# Shaping an antibody Fv against a bacterial DUF4160 protein

The Fv covers the N-terminal strand of a bacterial DUF4160 domain-containing protein, its flanking loops and a neighbouring helical face. Nothing here is assayed; all structures and binding effects are model predictions.

Target: MPVLFYYLGLKFFFYSNDHLPIHVHVSSGEAEARFKVHPVIELIENHGLKPREIKYAEAAIEENREVIIERWNEFFPKQRVQ

Starting Fv: VH: QVQLVQSGAEVKKPGSSVKVSCKASGGSFSNVAVSWVRQAPGQGLEWMGWIIPAYGKTNYAQKFQGRVIITADESSNTAYMELNSLKSEDTAVYYCAKAGDLGGFNIAIDPFGPLDIWGQGTMVTVSS VL: DIVLTQTPLSLPVSLGDQASISCRSSQSYLNGFGNNYLHWYLQKPGQSPKLLIYKVSNRFSGVPDRFSGSGSGTDFTLKISRVEAEDLGVYFCSQPTEGERWTFGAGTKLELK

Modelled complex:
Amino acid sequence: MPVLFYYLGLKFFFYSNDHLPIHVHVSSGEAEARFKVHPVIELIENHGLKPREIKYAEAAIEENREVIIERWNEFFPKQRVQ
Amino acid sequence: QVQLVQSGAEVKKPGSSVKVSCKASGGSFSNVAVSWVRQAPGQGLEWMGWIIPAYGKTNYAQKFQGRVIITADESSNTAYMELNSLKSEDTAVYYCAKAGDLGGFNIAIDPFGPLDIWGQGTMVTVSS
Amino acid sequence: DIVLTQTPLSLPVSLGDQASISCRSSQSYLNGFGNNYLHWYLQKPGQSPKLLIYKVSNRFSGVPDRFSGSGSGTDFTLKISRVEAEDLGVYFCSQPTEGERWTFGAGTKLELK
């Protein structure tokens, strides 16, 4: 499970077997959500993140979108996005 | 500019515990990770664990799991490393160091950021 | 566990020599970015370690441009184009490992012949 970064207590990471479209997992304790990163940032599913935590997650993903895509391409080279 | 100042040298008996402090001056521990790294005499660097003081999140090296406790007190800008059940092989200089935000992420704490500022070190001697 | 192997463990030089230090990871960091997080530190005699190079090839602030880092995959190199007396000491590489943990290489001592 590659961890990307932490923001306001939220953990941002990939699973080893993730697939396109590019997405990032965000956890807070036992709560977890999944966000599409490309072509637009979009909450795909939410298992217990609070509305404020979703807002913080979206802000952090927006601030780091290009780096997240670079890390995806490095970790999943067979699933690269231009 | 942030500086990390550590507590003074300690001499301990086997079986006892030590708690080393690391105080930030000229800044705060907000939005950083703080690592503890030790170095036995004539030996290399050994990472012990990190803390994100703002969240109280810790992570420990497997070797030290169960013996090390890393804490932080935001009100005093101080991080602590406590090592229990001391043995003679725990004789070392103990460093605190902060991770800088050089990993390319914005507004975020990167636990994989390099250790850009180090404390002066605290010698802990464990002798019978 | 990932092991960082530094070679040589001791590197005797004359001032003005070029020096090259290798760091090899026992395997690619499977979390996708650990190899890009290879850092180099210098510990001069009697001092705390200091950051030299971060993320393979980036010089930290104040580090002279005679220091350069390179590498990819599992093989990384630190080069010093012209060794000066202030460069003597022990060089450590470091990278992330499984479980959000860190590892250090054993160190390479750069010393005068």

Numbering runs sequentially along each chain. Each round builds on the incumbent, the best design so far.

## CDR-H3 between strand and helix

Round 1 combines heavy-chain F105E with light-chain L30N. Phe105 packs against target Leu4, Phe5, Asn64 and Val67, while Leu30 grazes Phe75. Per the model, the pair probably impairs recognition. No reliable pose emerges, perhaps because a carboxylate is costly to bury on this greasy patch. The incumbent stays.

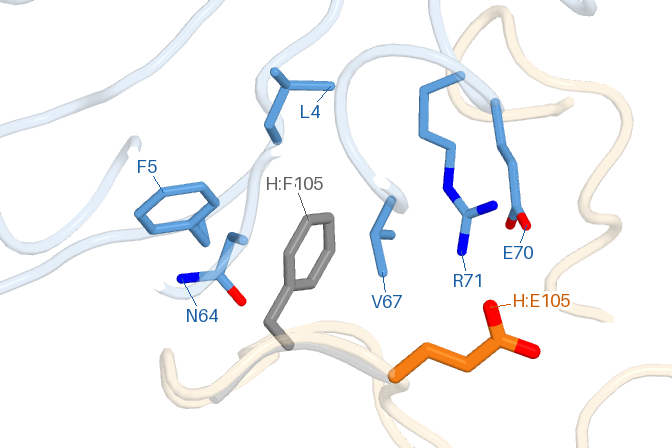
Heavy-chain F105E, overlaid on the earlier pose near target Leu4, Phe5, Asn64 and Val67, with the old side chain gray, the new orange and target residues blue. Throughout, dashed lines are the polar contacts of just the one model drawn; the text goes by what most predictions agree on, which may be fewer bonds.

Round 2 makes heavy-chain G103D, G104P and F112R. Gly103's backbone hydrogen-bonds to target Arg71, Gly104 brushes Val67, and Phe112 rests on Val3. The trio is predicted to weaken binding and is dropped. Its placement is uncertain; lost glycine flexibility or a charge against valine could be responsible.

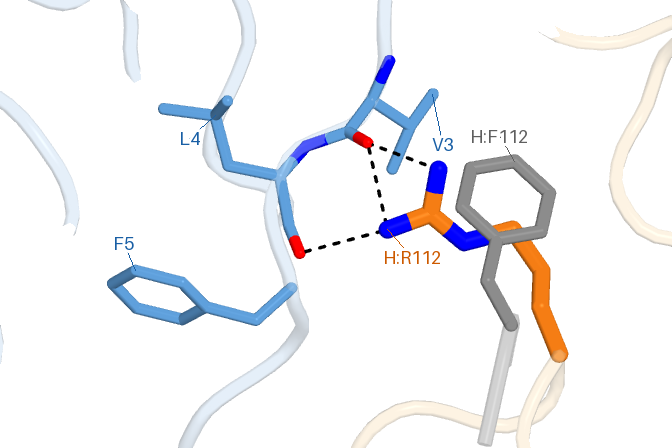
Heavy-chain F112R near target Val3, Leu4 and Phe5.

Round 3 brings heavy-chain F105L, I109M and F112Y. Phe105 covers the Phe5 patch, Ile109 pairs backbones with target Tyr6, and Phe112 touches Val3. This form is predicted to grip more tightly and becomes the incumbent. Leu105 keeps Phe5, Asn64 and Val67, Met109 adds packing on Tyr6, and Tyr112 adds a hydrogen bond to Val3's backbone. Heavy-chain Asp110 gains a salt bridge with Arg71, though light-chain Glu100 loses one with Lys11. A closer fit along the strand may explain the gain.

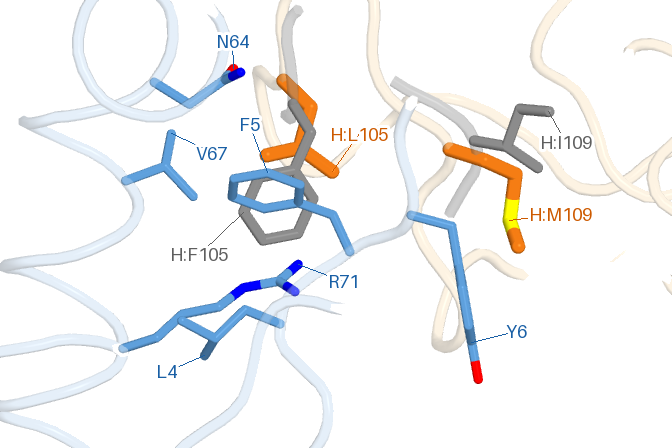
Heavy-chain F105L and I109M beside target Phe5, Tyr6, Asn64 and Val67.

## The strand and its flanking loops

Round 4 tries heavy-chain Y55W with light-chain N31Y and F33I. Tyr55 lies on target Leu8 and Gly9, Asn31 on Phe75, and Phe33 across Pro2, Arg71, Glu74 and Phe75. Swapping these in is expected to leave a weaker binder, so the incumbent holds. Trp55 and Tyr31 keep the old partners, but Ile33 only skims Pro2 and Leu4, suggesting that a flat ring spans this surface better.

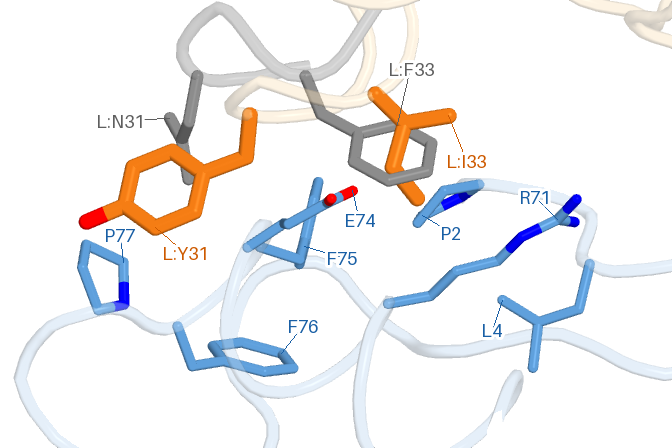
Light-chain F33I and N31Y near target Pro2, Arg71, Glu74 and Phe75.

Round 5 combines heavy-chain I52N and L105A with light-chain E100N. Ile52 packs on target Tyr6, Leu105 covers the Phe5 patch, and Glu100 touches Val3 and hydrogen-bonds to Tyr6. Per the model, recognition probably suffers badly, and the set is discarded. There is no dependable pose, but stripping nonpolar surface from two strand contacts is a plausible cause.

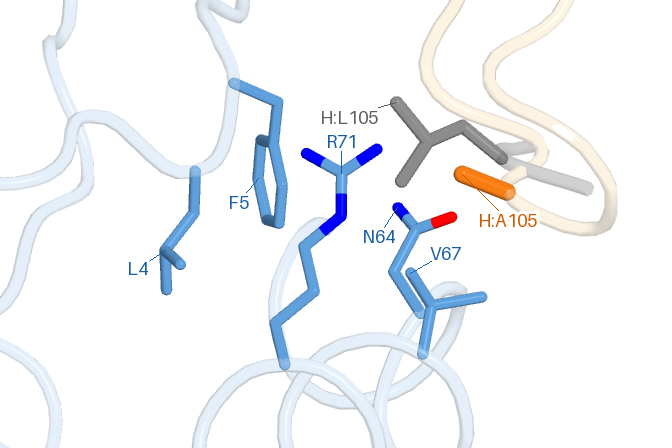
Heavy-chain L105A, overlaid on the earlier pose near target Phe5, Asn64 and Val67.

Round 6 makes heavy-chain A108Q and P111R plus light-chain N31L. Ala108 touches target Phe5, Pro111 lies along Val3 through Tyr6, and Asn31 meets Phe75. These substitutions sharply weaken predicted binding and are not kept. The model cannot settle on a complex, possibly because long polar side chains crowd the strand.

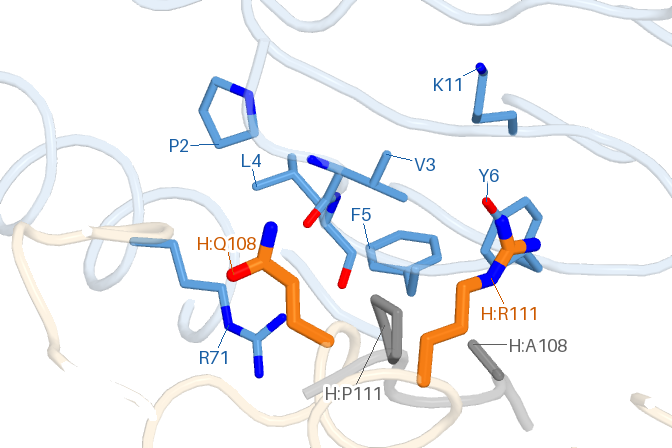
Heavy-chain P111R and A108Q, overlaid on the earlier pose along target Val3 through Tyr6.

Round 7 pairs heavy-chain Y55R and Y112D. Tyr55 covers target Leu8 and Gly9, while Tyr112 packs on Val3 and bonds to its backbone. This form is predicted to grip far less tightly and is set aside. No trustworthy pose results; both substitutions put charge where a ring meets uncharged residues, a likely mismatch.

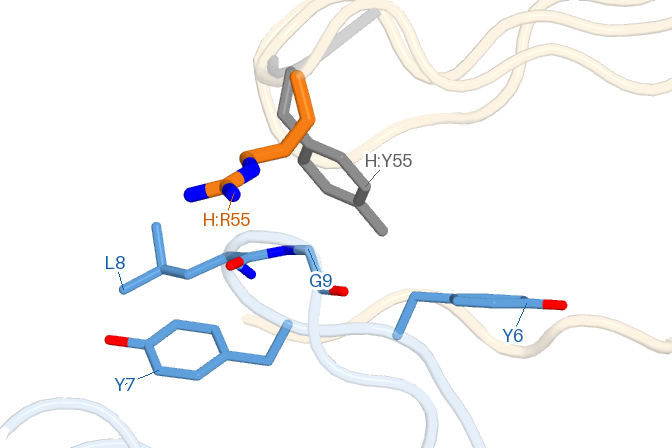
Heavy-chain Y55R, overlaid on the earlier pose near target Tyr6, Leu8 and Gly9.

Round 8 tests heavy-chain M109L and P111S. Met109 holds target Tyr6 through backbone and side chain, and Pro111 lines the strand. Swapping them in should, by prediction, leave a much weaker binder, so the incumbent remains. The pose is unresolved. Serine may loosen a loop that proline braces, although leucine's branching could also matter.

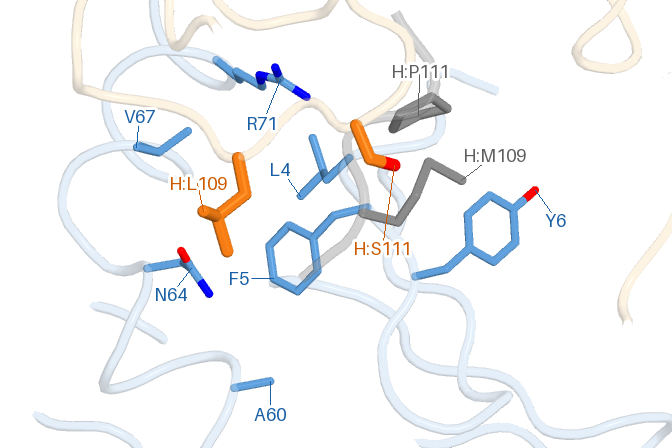
Heavy-chain P111S and M109L, overlaid on the earlier pose near target Leu4, Phe5 and Tyr6.

## CDR-H3 from base to tip

Round 9 introduces heavy-chain G100K and D101P, where neither original residue steadily touches the target. Per the model, the pair probably enhances recognition greatly, and it becomes the incumbent. The new residues make no steady contact either, and a few contacts elsewhere disappear. Contacts do not explain this gain; one possibility is that replacing glycine and adding proline preorganizes the loop.

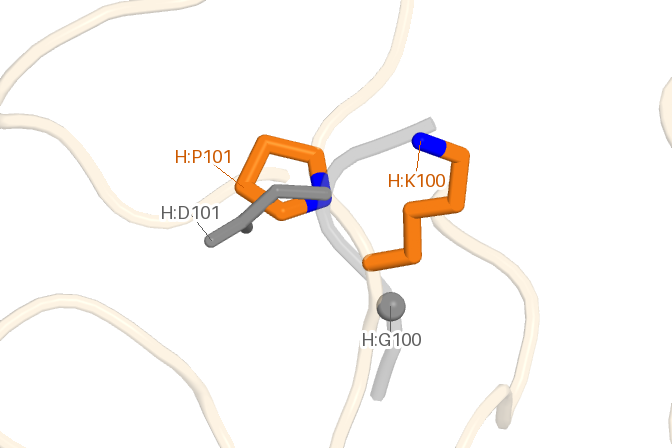
Heavy-chain G100K and D101P, with no target residue close enough to draw.

Round 10 makes heavy-chain N106K and P111F. Asn106 hydrogen-bonds to target Glu63 and, through its backbone, Asn64; Pro111 now packs on Leu4 and Phe5. The pair greatly weakens computed binding and is dropped. Lys106 keeps only the backbone bond, forming no salt bridge with Glu63. Phe111 shifts to Val3 and Tyr6, and light-chain Tyr37 loses its bond to Arg71, hinting that the Fv sits differently.

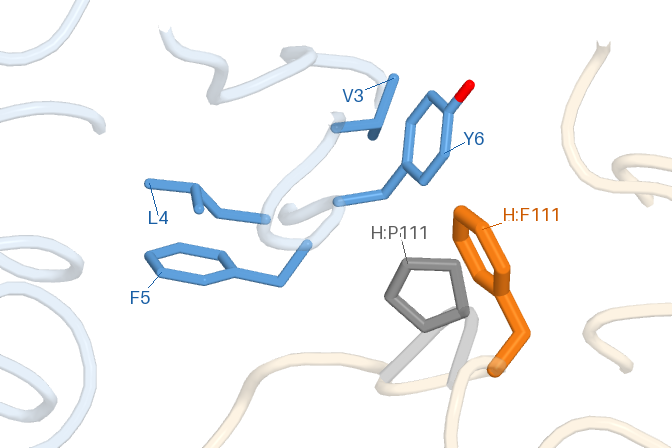
Heavy-chain P111F beside target Val3, Leu4, Phe5 and Tyr6.

Round 11 applies heavy-chain L105F, M109I and Y112F, reversing round 3 at residues that touch the target's Phe5 patch, Tyr6 and Val3. The reverted form is predicted to grip far less tightly, so the incumbent stands. It lacks a convincing pose, supporting the round 3 trio as a group without singling out a member.

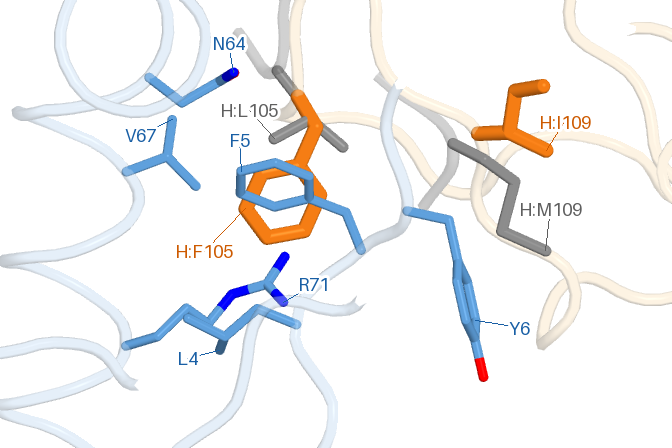
Heavy-chain L105F and M109I near target Phe5, Tyr6, Asn64 and Val67.

## The helical face

Round 12 tries light-chain N31E and Y37W. Asn31 just reaches target Phe75, and Tyr37 hydrogen-bonds to Arg71 and Glu74. Swapping these in is expected to leave a far weaker binder, and neither is kept. Glu31 finds Met1's backbone, but Trp37 makes no steady contact and heavy-chain Asp110 loses its Arg71 salt bridge. The tyrosine hydroxyl probably helps organize this polar cluster.

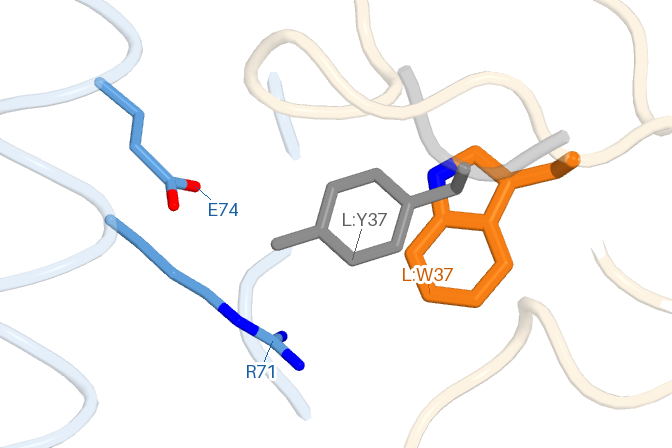
Light-chain Y37W near target Arg71 and Glu74.

Round 13 combines heavy-chain P101D, L105F and Y112F. Pro101 has no steady partner, Leu105 packs on target Phe5, Asn64 and Val67, and Tyr112 holds Val3. Per the model, recognition is probably much impaired, and the incumbent stays. No clear pose forms. Met109 remains, so it apparently cannot sustain the interface without the other residues.

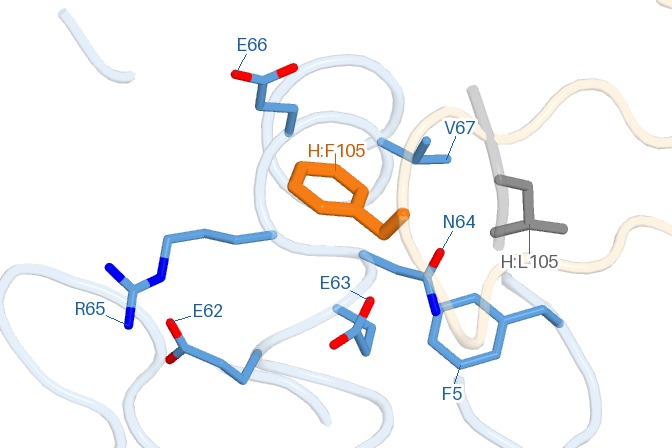
Heavy-chain L105F, overlaid on the earlier pose near target Phe5, Glu63, Asn64 and Val67.

Round 14 pairs heavy-chain G103L with light-chain F33K. Gly103 skims target Val67 and Glu70, while Phe33 spans Pro2, Arg71, Glu74 and Phe75. The pair strongly weakens predicted binding and is discarded. Leu103 gains packing on Val67 and Arg71, but Lys33 retains only Phe75, and light-chain Tyr37 releases Arg71. As in round 4, losing the ring seems costly.

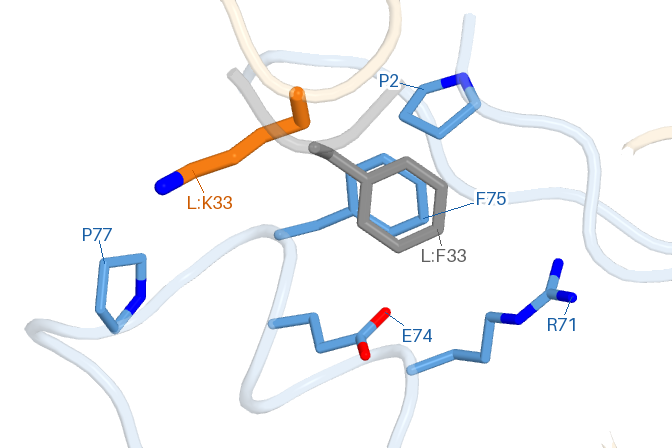
Light-chain F33K near target Pro2, Arg71, Glu74 and Phe75.

## The CDR-H2 edge

Round 15 makes heavy-chain I52F and T58A. Ile52 packs on target Tyr6, and Thr58 has no steady contact. This form is predicted to grip more tightly and becomes the incumbent. Phe52 stays on Tyr6, while Ala58 remains out of contact. Heavy-chain Ala54 takes over Leu8 as Tyr55 moves to Tyr6 and Lys11, and Ile107 lets go of Tyr7 and Glu63. Aromatic packing around Tyr6 may help, though neither substitution is tested alone.

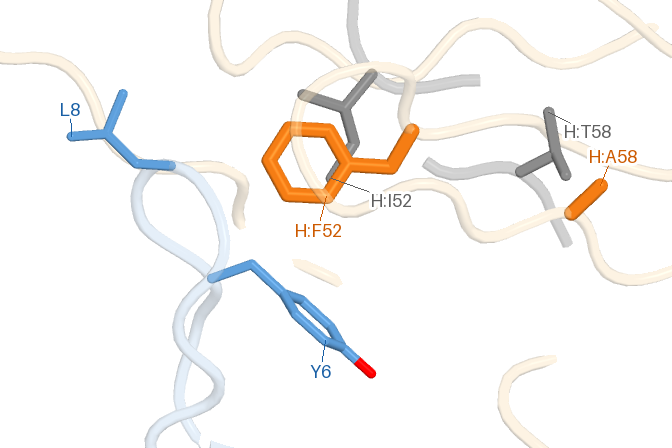
Heavy-chain I52F and T58A, with target Tyr6 and Leu8.

## The whole interface

The best design overall carries heavy-chain I52F, T58A, G100K, D101P, F105L, I109M and F112Y. Its modelled interface is confident, and its predicted binding is far better than the starting Fv's.

Final Fv: VH: QVQLVQSGAEVKKPGSSVKVSCKASGGSFSNVAVSWVRQAPGQGLEWMGWIFPAYGKANYAQKFQGRVIITADESSNTAYMELNSLKSEDTAVYYCAKAKPLGGLNIAMDPYGPLDIWGQGTMVTVSS VL: DIVLTQTPLSLPVSLGDQASISCRSSQSYLNGFGNNYLHWYLQKPGQSPKLLIYKVSNRFSGVPDRFSGSGSGTDFTLKISRVEAEDLGVYFCSQPTEGERWTFGAGTKLELK

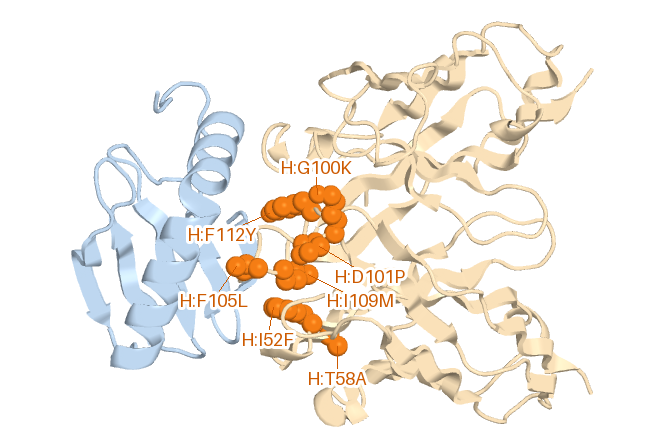
The final complex, with the target pale blue, the binder pale orange and changed side chains as orange spheres.

The predictions favor largely nonpolar cover for the target strand. Tyr6 is the hub, paired with heavy-chain Met109's backbone, flanked by heavy-chain Phe52 and Tyr55, and hydrogen-bonded to light-chain Glu100. Compact heavy-chain Ala108 and Pro111 fit against the strand, with Tyr112 bonding to Val3's backbone. Leucine is favored at heavy-chain 105, although in the final pose Leu102 covers Phe5 and Val67. Heavy-chain Lys100 and Pro101 appear to help indirectly.

On the helix, the predictions favor a ring at light-chain 33 and polar partners for the charges: heavy-chain Asp110 for Arg71, light-chain Tyr37 for Arg71 and Glu74, and light-chain Lys55 for Glu70 and Glu74. They disfavor new charges at nonpolar contacts and replacing heavy-chain Pro111 or light-chain Phe33 or Tyr37. Because every round changes several residues, these single-position preferences remain inferences.